A tyrosine on the target's N-terminal helix, flanked by two tryptophans, was the landmark of this site, and both helices of a 91-residue minibinder met it. The target was the glycine cleavage system H protein from a Poribacteria bacterium. Every structure and effect described here was computed, not measured.

Target sequence: MDKLKNWYYQQWRVTVRYSKTHSWVELEDKETAIIGISDKAQFRLGEIIYVELPEVGDEFEQDEPMGSLESIDGAVVTFYSPITGEVIEVNEALDSSPDLINRSPEGDGWIAKMRIEIPREIGLLMTPEQYERYDEDDFDDGYEEYEEEEYY

Starting binder: SRRRREQEEQEEEDAAENALIEDTLNGVAIIMSATRQAMAIVREMLANGDGDEEENRAFLRELQQDLAALKEKRARVLRQRAESRARQAAR

Predicted complex (target, then binder):
Amino acid sequence: MDKLKNWYYQQWRVTVRYSKTHSWVELEDKETAIIGISDKAQFRLGEIIYVELPEVGDEFEQDEPMGSLESIDGAVVTFYSPITGEVIEVNEALDSSPDLINRSPEGDGWIAKMRIEIPREIGLLMTPEQYERYDEDDFDDGYEEYEEEEYY
Amino acid sequence: SRRRREQEEQEEEDAAENALIEDTLNGVAIIMSATRQAMAIVREMLANGDGDEEENRAFLRELQQDLAALKEKRARVLRQRAESRARQAAR
């Protein structure tokens, strides 16, 4: 039974989706998604030396800031939740080995697992093919949420 | 020219929309097939008295609910495809 359940839940990982903020989403099962940053995003950032992880229990709306990455060059960039949901697990290996994001960004370099609150959000994110085209056209905006001035 | 470039961008956006819809339908089909396969195995286990009956029946109920939800999702995406095709044809 446990082997059948594990096999069945793995079938829900049929496709990876990408957000406009360069995060990927992969279904682990019908209620849970795995989140990370894309291979193209980590390549542009360079060697990552620190990850500010979210905490288990944190809730995010789609496109809300959820943490940050620091590169060896001293750049600090924000990463964003690709979906609305609750963090149920974080990749604690990134505390000691943040370069997992460079070595295996869409595998062992995963950042968080989230309970899915709005399932349709995932179906409306970009496929790998769409993301490839989007990244070529609109890369200038990158990871950073930048506002010149909120008050004025 | 700018007009030709703008037309090409719209065509690329339409193609991306179409590909997303078809990829979603393909993904739903794969999961529906897996759900039916799991249901067949659990039904055989129940028929043979293999494993924990209560656990097997609970999992079968879960699979039945999953299949129903997948059928609903497929229907919604098919409606989305019809609406998208109509919108694109009107251009």

The first variant carried D23F and I31V, both in binder helix 1, and the predicted verdict was a greatly improved binder. D23 had formed a salt bridge with target R17, whereas F23 lay against T15, R17 and L27. V31 kept the isoleucine's contact with target W12 but let go of V14. Elsewhere, binder E17 paired with target K30, and binder K73 hydrogen-bonded to the L27 backbone. A ring covering nonpolar surface on the target's strands plausibly helped, but neither substitution was tested alone. Both were carried forward.

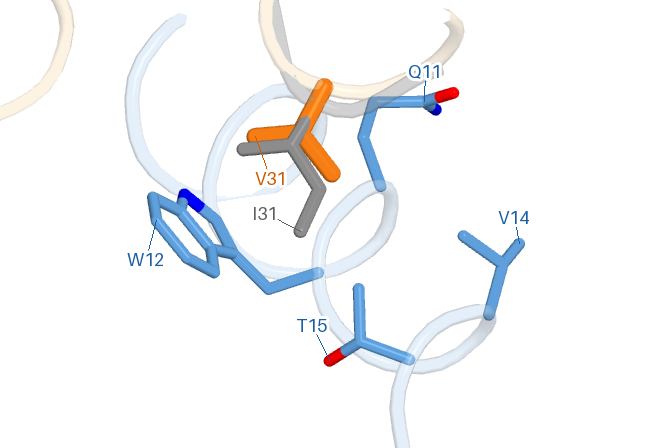
I31V beside target W12 and V14, with the old side chain gray, the new one orange and target residues blue. Each close-up shows one of several predicted models, with close polar atoms joined by dashes; some don't hold up in repeat predictions, and the text doesn't count them.

A38L with Q80N was predicted to bind far worse than the incumbent. In helix 1, A38 had only grazed target L4, W7 and Y8; leucine pressed against L4 and Y8, while binder Q37, I41 and N56 lost their contacts. In helix 2, the shorter N80 still touched target K30 but gave up hydrogen bonds to D29 and the K30 backbone. Either change could have been responsible.

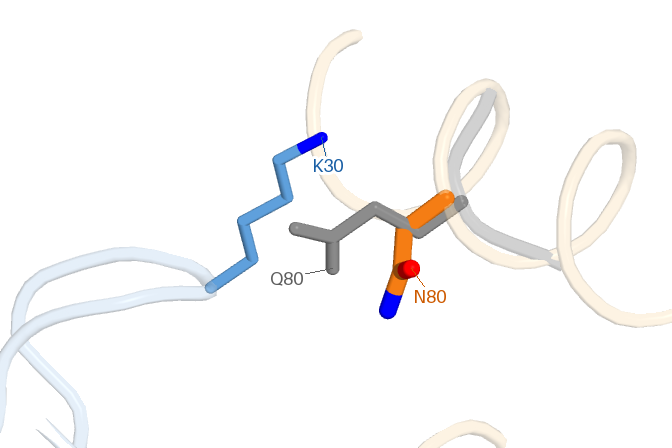
Q80N beside target K30.

Our calculations indicated that A34Y disfavored complex formation. The tyrosine met target W7 and Q11, just as alanine had, while Q37, a turn along binder helix 1, lost W7. The ring may have displaced its neighbor without finding a new partner.

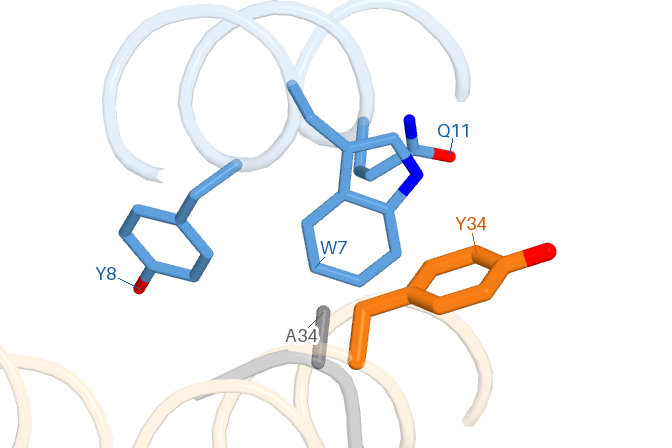
A34Y with target W7, Y8 and Q11.

For I21W, in helix 1, the computed verdict was a severely impaired binder. Both side chains rested on target K30, but the salt bridge between binder R76 and target E28 disappeared. Perhaps accommodating the indole disturbed the seating of the other helix.

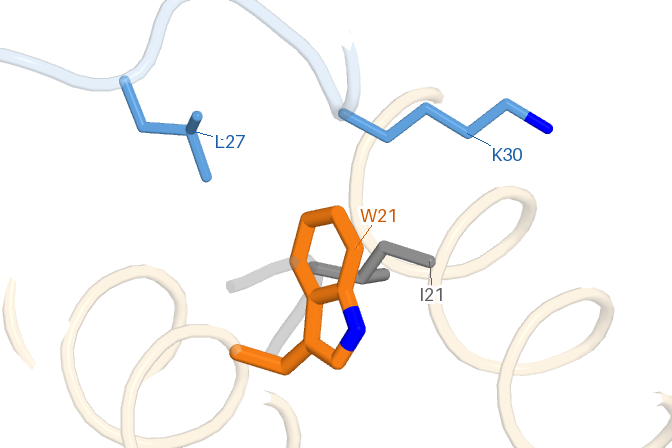
I21W with target L27 and K30.

The modelled interface of L20Y with Q80W was worse than the incumbent's. Binder L20 had nestled among target L27, P119 and I122; tyrosine kept only I122 and added G123. W80 lay on target L27 and K30 without the glutamine's hydrogen bonds, and binder E17 and R76 lost their salt bridges. The extra aromatic surface apparently did not repay these losses.

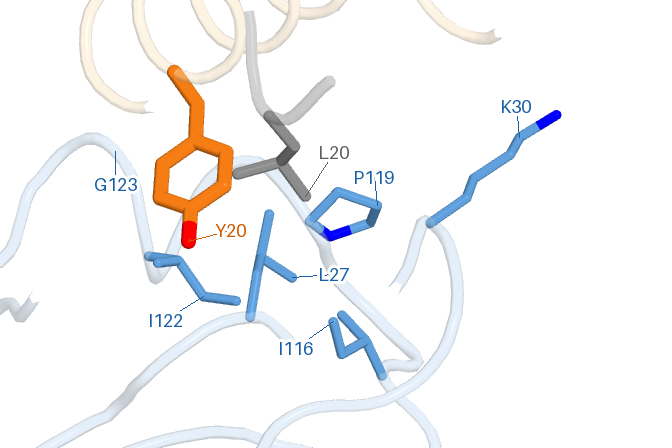
L20Y with target L27, P119, I122 and G123.

The calculations indicated that E55G with F59Y strongly disfavored the complex. In helix 2, E55 had touched target M1 and paired with K5, albeit near the like-charged D2, while F59 had contacted M1, L4, K5 and Y8. The variant could not be placed reliably, so its contacts offered no explanation. Glycine tends to weaken helices and a hydroxyl is costly to bury, so I would suspect both.

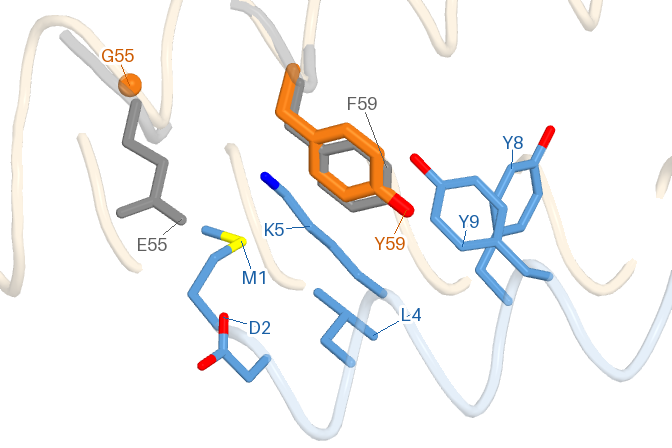
E55G and F59Y overlaid on the incumbent's pose, near target M1, L4, K5 and Y8.

Next came E13M with D66N, and the predicted verdict was an improved binder. In helix 1, E13 had lacked a steady partner, whereas methionine reached target P119. In helix 2, N66 preserved the aspartate's hydrogen bond to target Y8 and its contact with W12. The gain could have come from the new nonpolar contact, from removing a charge beside aromatic rings, or from both. The pair joined the incumbent.

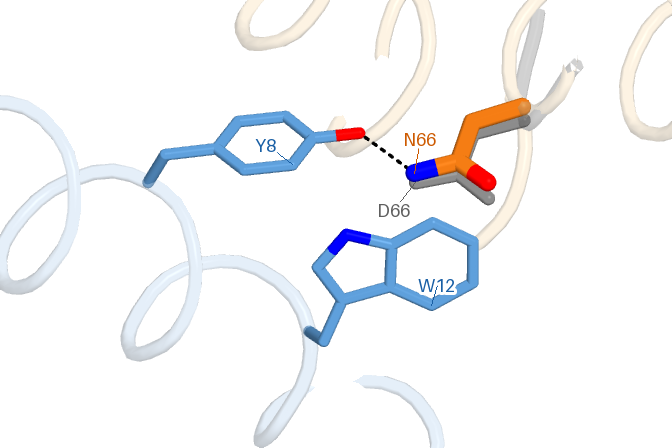
D66N with target Y8 and W12.

Binding of L20H with I30L, both in helix 1, was expected to be far worse than the incumbent's. Binder position 30 touched target V14 either way. L20, however, had by now gathered target L27, K30, I116, P119 and I122 around it, and histidine merely brushed I122 and G123. The binder shifted, separating its A16 from target P119 and its E17 from K30. A polar ring probably suited this greasy patch poorly, though I30L could have contributed.

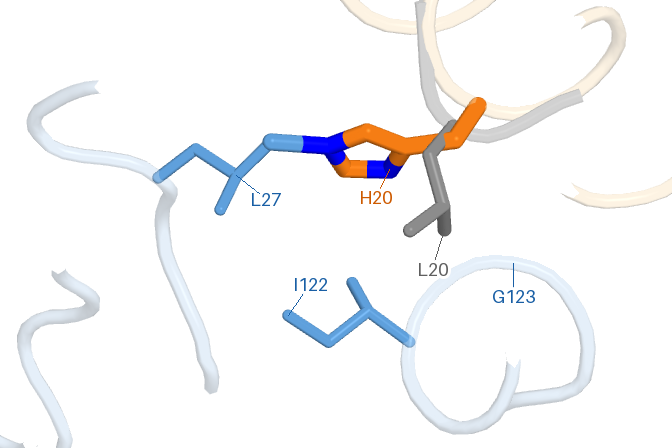
L20H with target L27, I122 and G123.

By our calculations, A38K strongly disfavored complex formation. Alanine had sat at the edge of contact with target L4, W7 and Y8, and with lysine no dependable arrangement emerged. Together with the earlier leucine variant, this suggested little room at that point on helix 1.

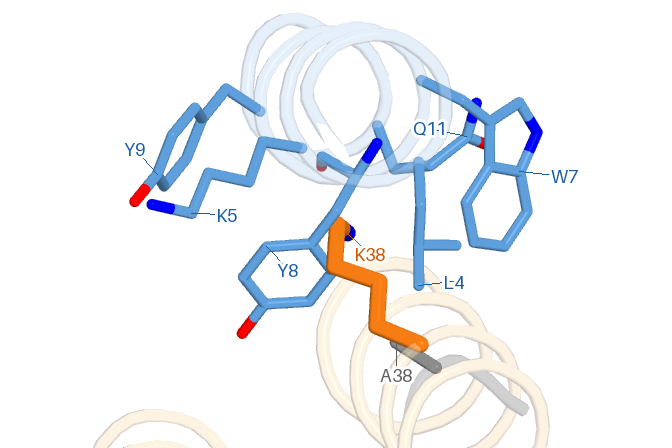
A38K overlaid on the incumbent's pose, near target L4, W7 and Y8.

For L20F, the prediction was a badly impaired binder. Phenylalanine kept target L27 and I122 and added G123, but left K30, I116 and P119. Binder M13 picked up target R120, yet binder A16 and E17 lost their partners. All three rings tried here had lost P119, so the leucine's shape seemed to matter beyond its hydrophobicity.

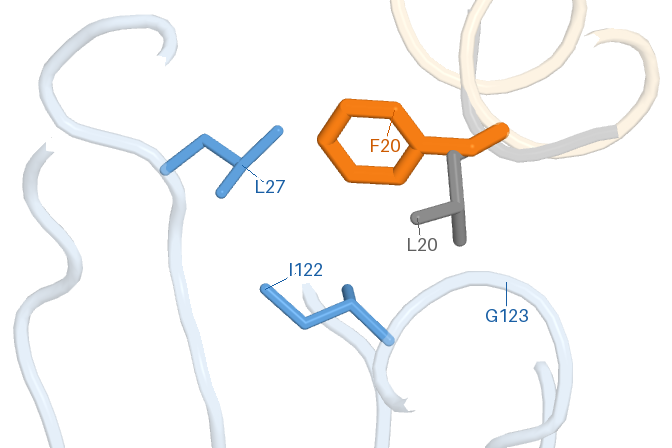
L20F with target L27, I122 and G123.

Q80R was modelled as far worse against the target than the incumbent. Glutamine had hydrogen-bonded to target D29 and the K30 backbone; arginine scarcely met K30, and binder E17 and I21 lost that lysine too. No salt bridge to D29 appeared. As with asparagine and tryptophan, the replacement probably could not reproduce the reach and geometry of the glutamine amide.

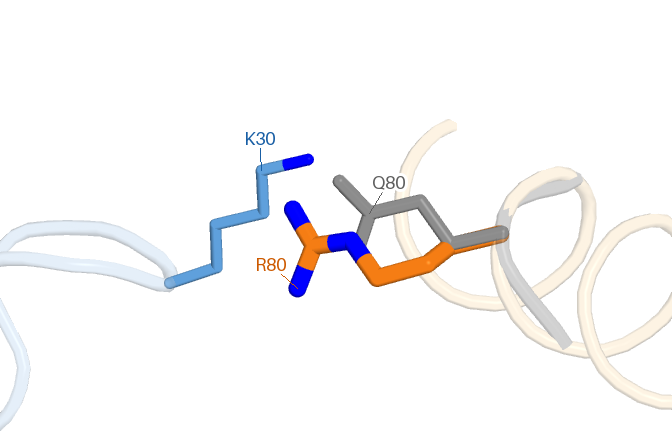
Q80R beside target K30.

The calculations indicated that T24I favored complex formation. This helix 1 threonine had only skimmed target L27 and E28, whereas isoleucine settled against L27 and D29. A larger nonpolar group presumably filled the gap well enough to outweigh the lost contact between binder A16 and target P119. The substitution was kept.

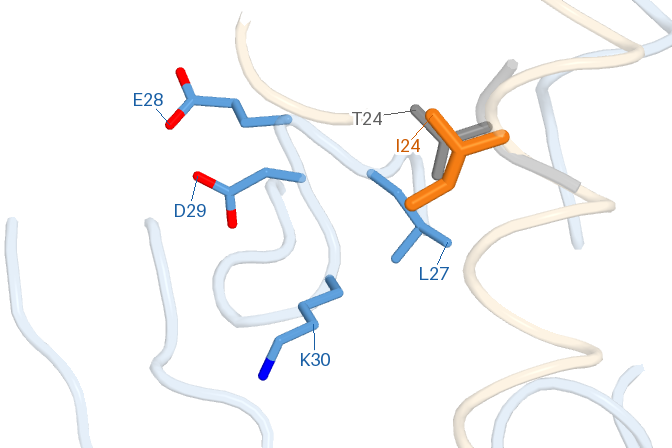
T24I with target L27, E28, D29 and K30.

The computed verdict on F59K with V77T, both in helix 2, was a greatly impaired binder. F59 had covered target M1, L4, K5 and Y8, and V77 had leaned on D29. No trustworthy binding mode remained. Putting a charge into that largely nonpolar cluster seemed the likelier cause, but the two substitutions were not separated.

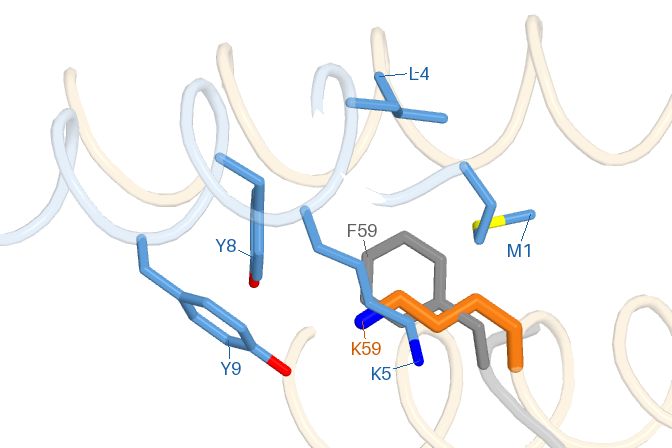
F59K overlaid on the incumbent's pose, near target M1, L4, K5 and Y8.

T35D was predicted to bind about as well as the incumbent. Like threonine, aspartate at this helix 1 position touched target Y8 and hydrogen-bonded to it, although neighboring A34 lost its contact with that ring. Preserving the bond may explain the tolerance. The incumbent retained T35.

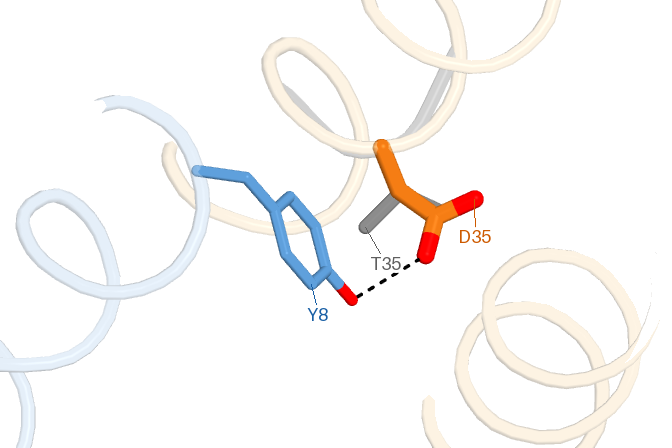
T35D beside target Y8.

Our calculations had L63R strongly disfavoring the complex. The helix 2 leucine had lain against target Y8, and the arginine variant found no convincing placement. I would infer that a long, charged side chain was hard to accommodate beside the ring.

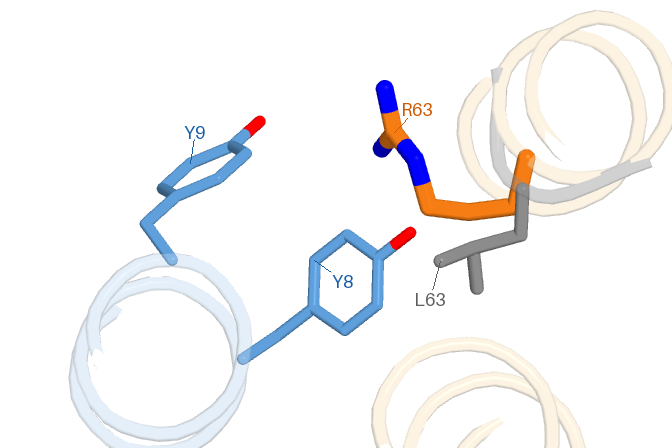
L63R overlaid on the incumbent's pose, near target Y8 and Y9.

For F59L with N66F, both in helix 2, the predicted verdict was a severely impaired binder. The pair removed the ring spanning target M1, L4, K5 and Y8, along with the amide that bonded to Y8 beside W12. The resulting pose was too uncertain to interpret, and either loss might have sufficed.

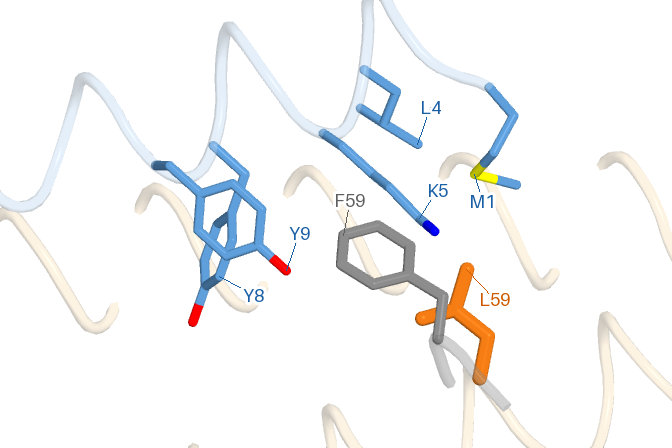
F59L overlaid on the incumbent's pose, near target M1, L4, K5 and Y8.

The best design overall carried E13M, D23F, T24I, I31V and D66N. Its interface was modelled with confidence, and it was predicted to bind far better than the starting binder.

Final binder: SRRRREQEEQEEMDAAENALIEFILNGVAIVMSATRQAMAIVREMLANGDGDEEENRAFLRELQQNLAALKEKRARVLRQRAESRARQAAR

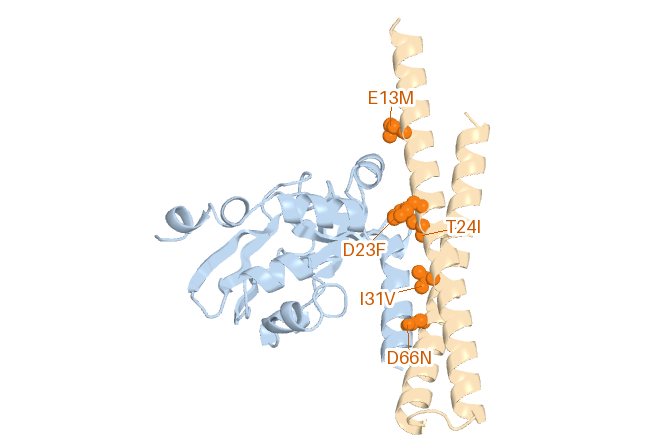
The whole final complex, with the target pale blue, the binder pale orange and side chains that differ from the start as orange spheres.

Taken together, the predictions favored a binder that held two patches. On the target's N-terminal helix, they favored nonpolar packing from binder F59 and L63, small alanines at 34 and 38, and compact hydrogen-bonding partners for target Y8 at 35 and 66. Threonine or aspartate served at 35. On the target's strand and loop from L27 to K30, and around nearby P119 and I122, they favored leucine at binder position 20, isoleucines at 21 and 24, and glutamine at 80, with E17 paired to target K30. Binder F23 with V31, and M13 with N66, were supported only as pairs, and M13 had no steady contact in the final model. The predictions argued against rings at binder positions 20, 21 and 34, bulk at 38, positive charges facing target L4 and Y8, and substitutions that gave up the hydrogen bonds of binder Q80.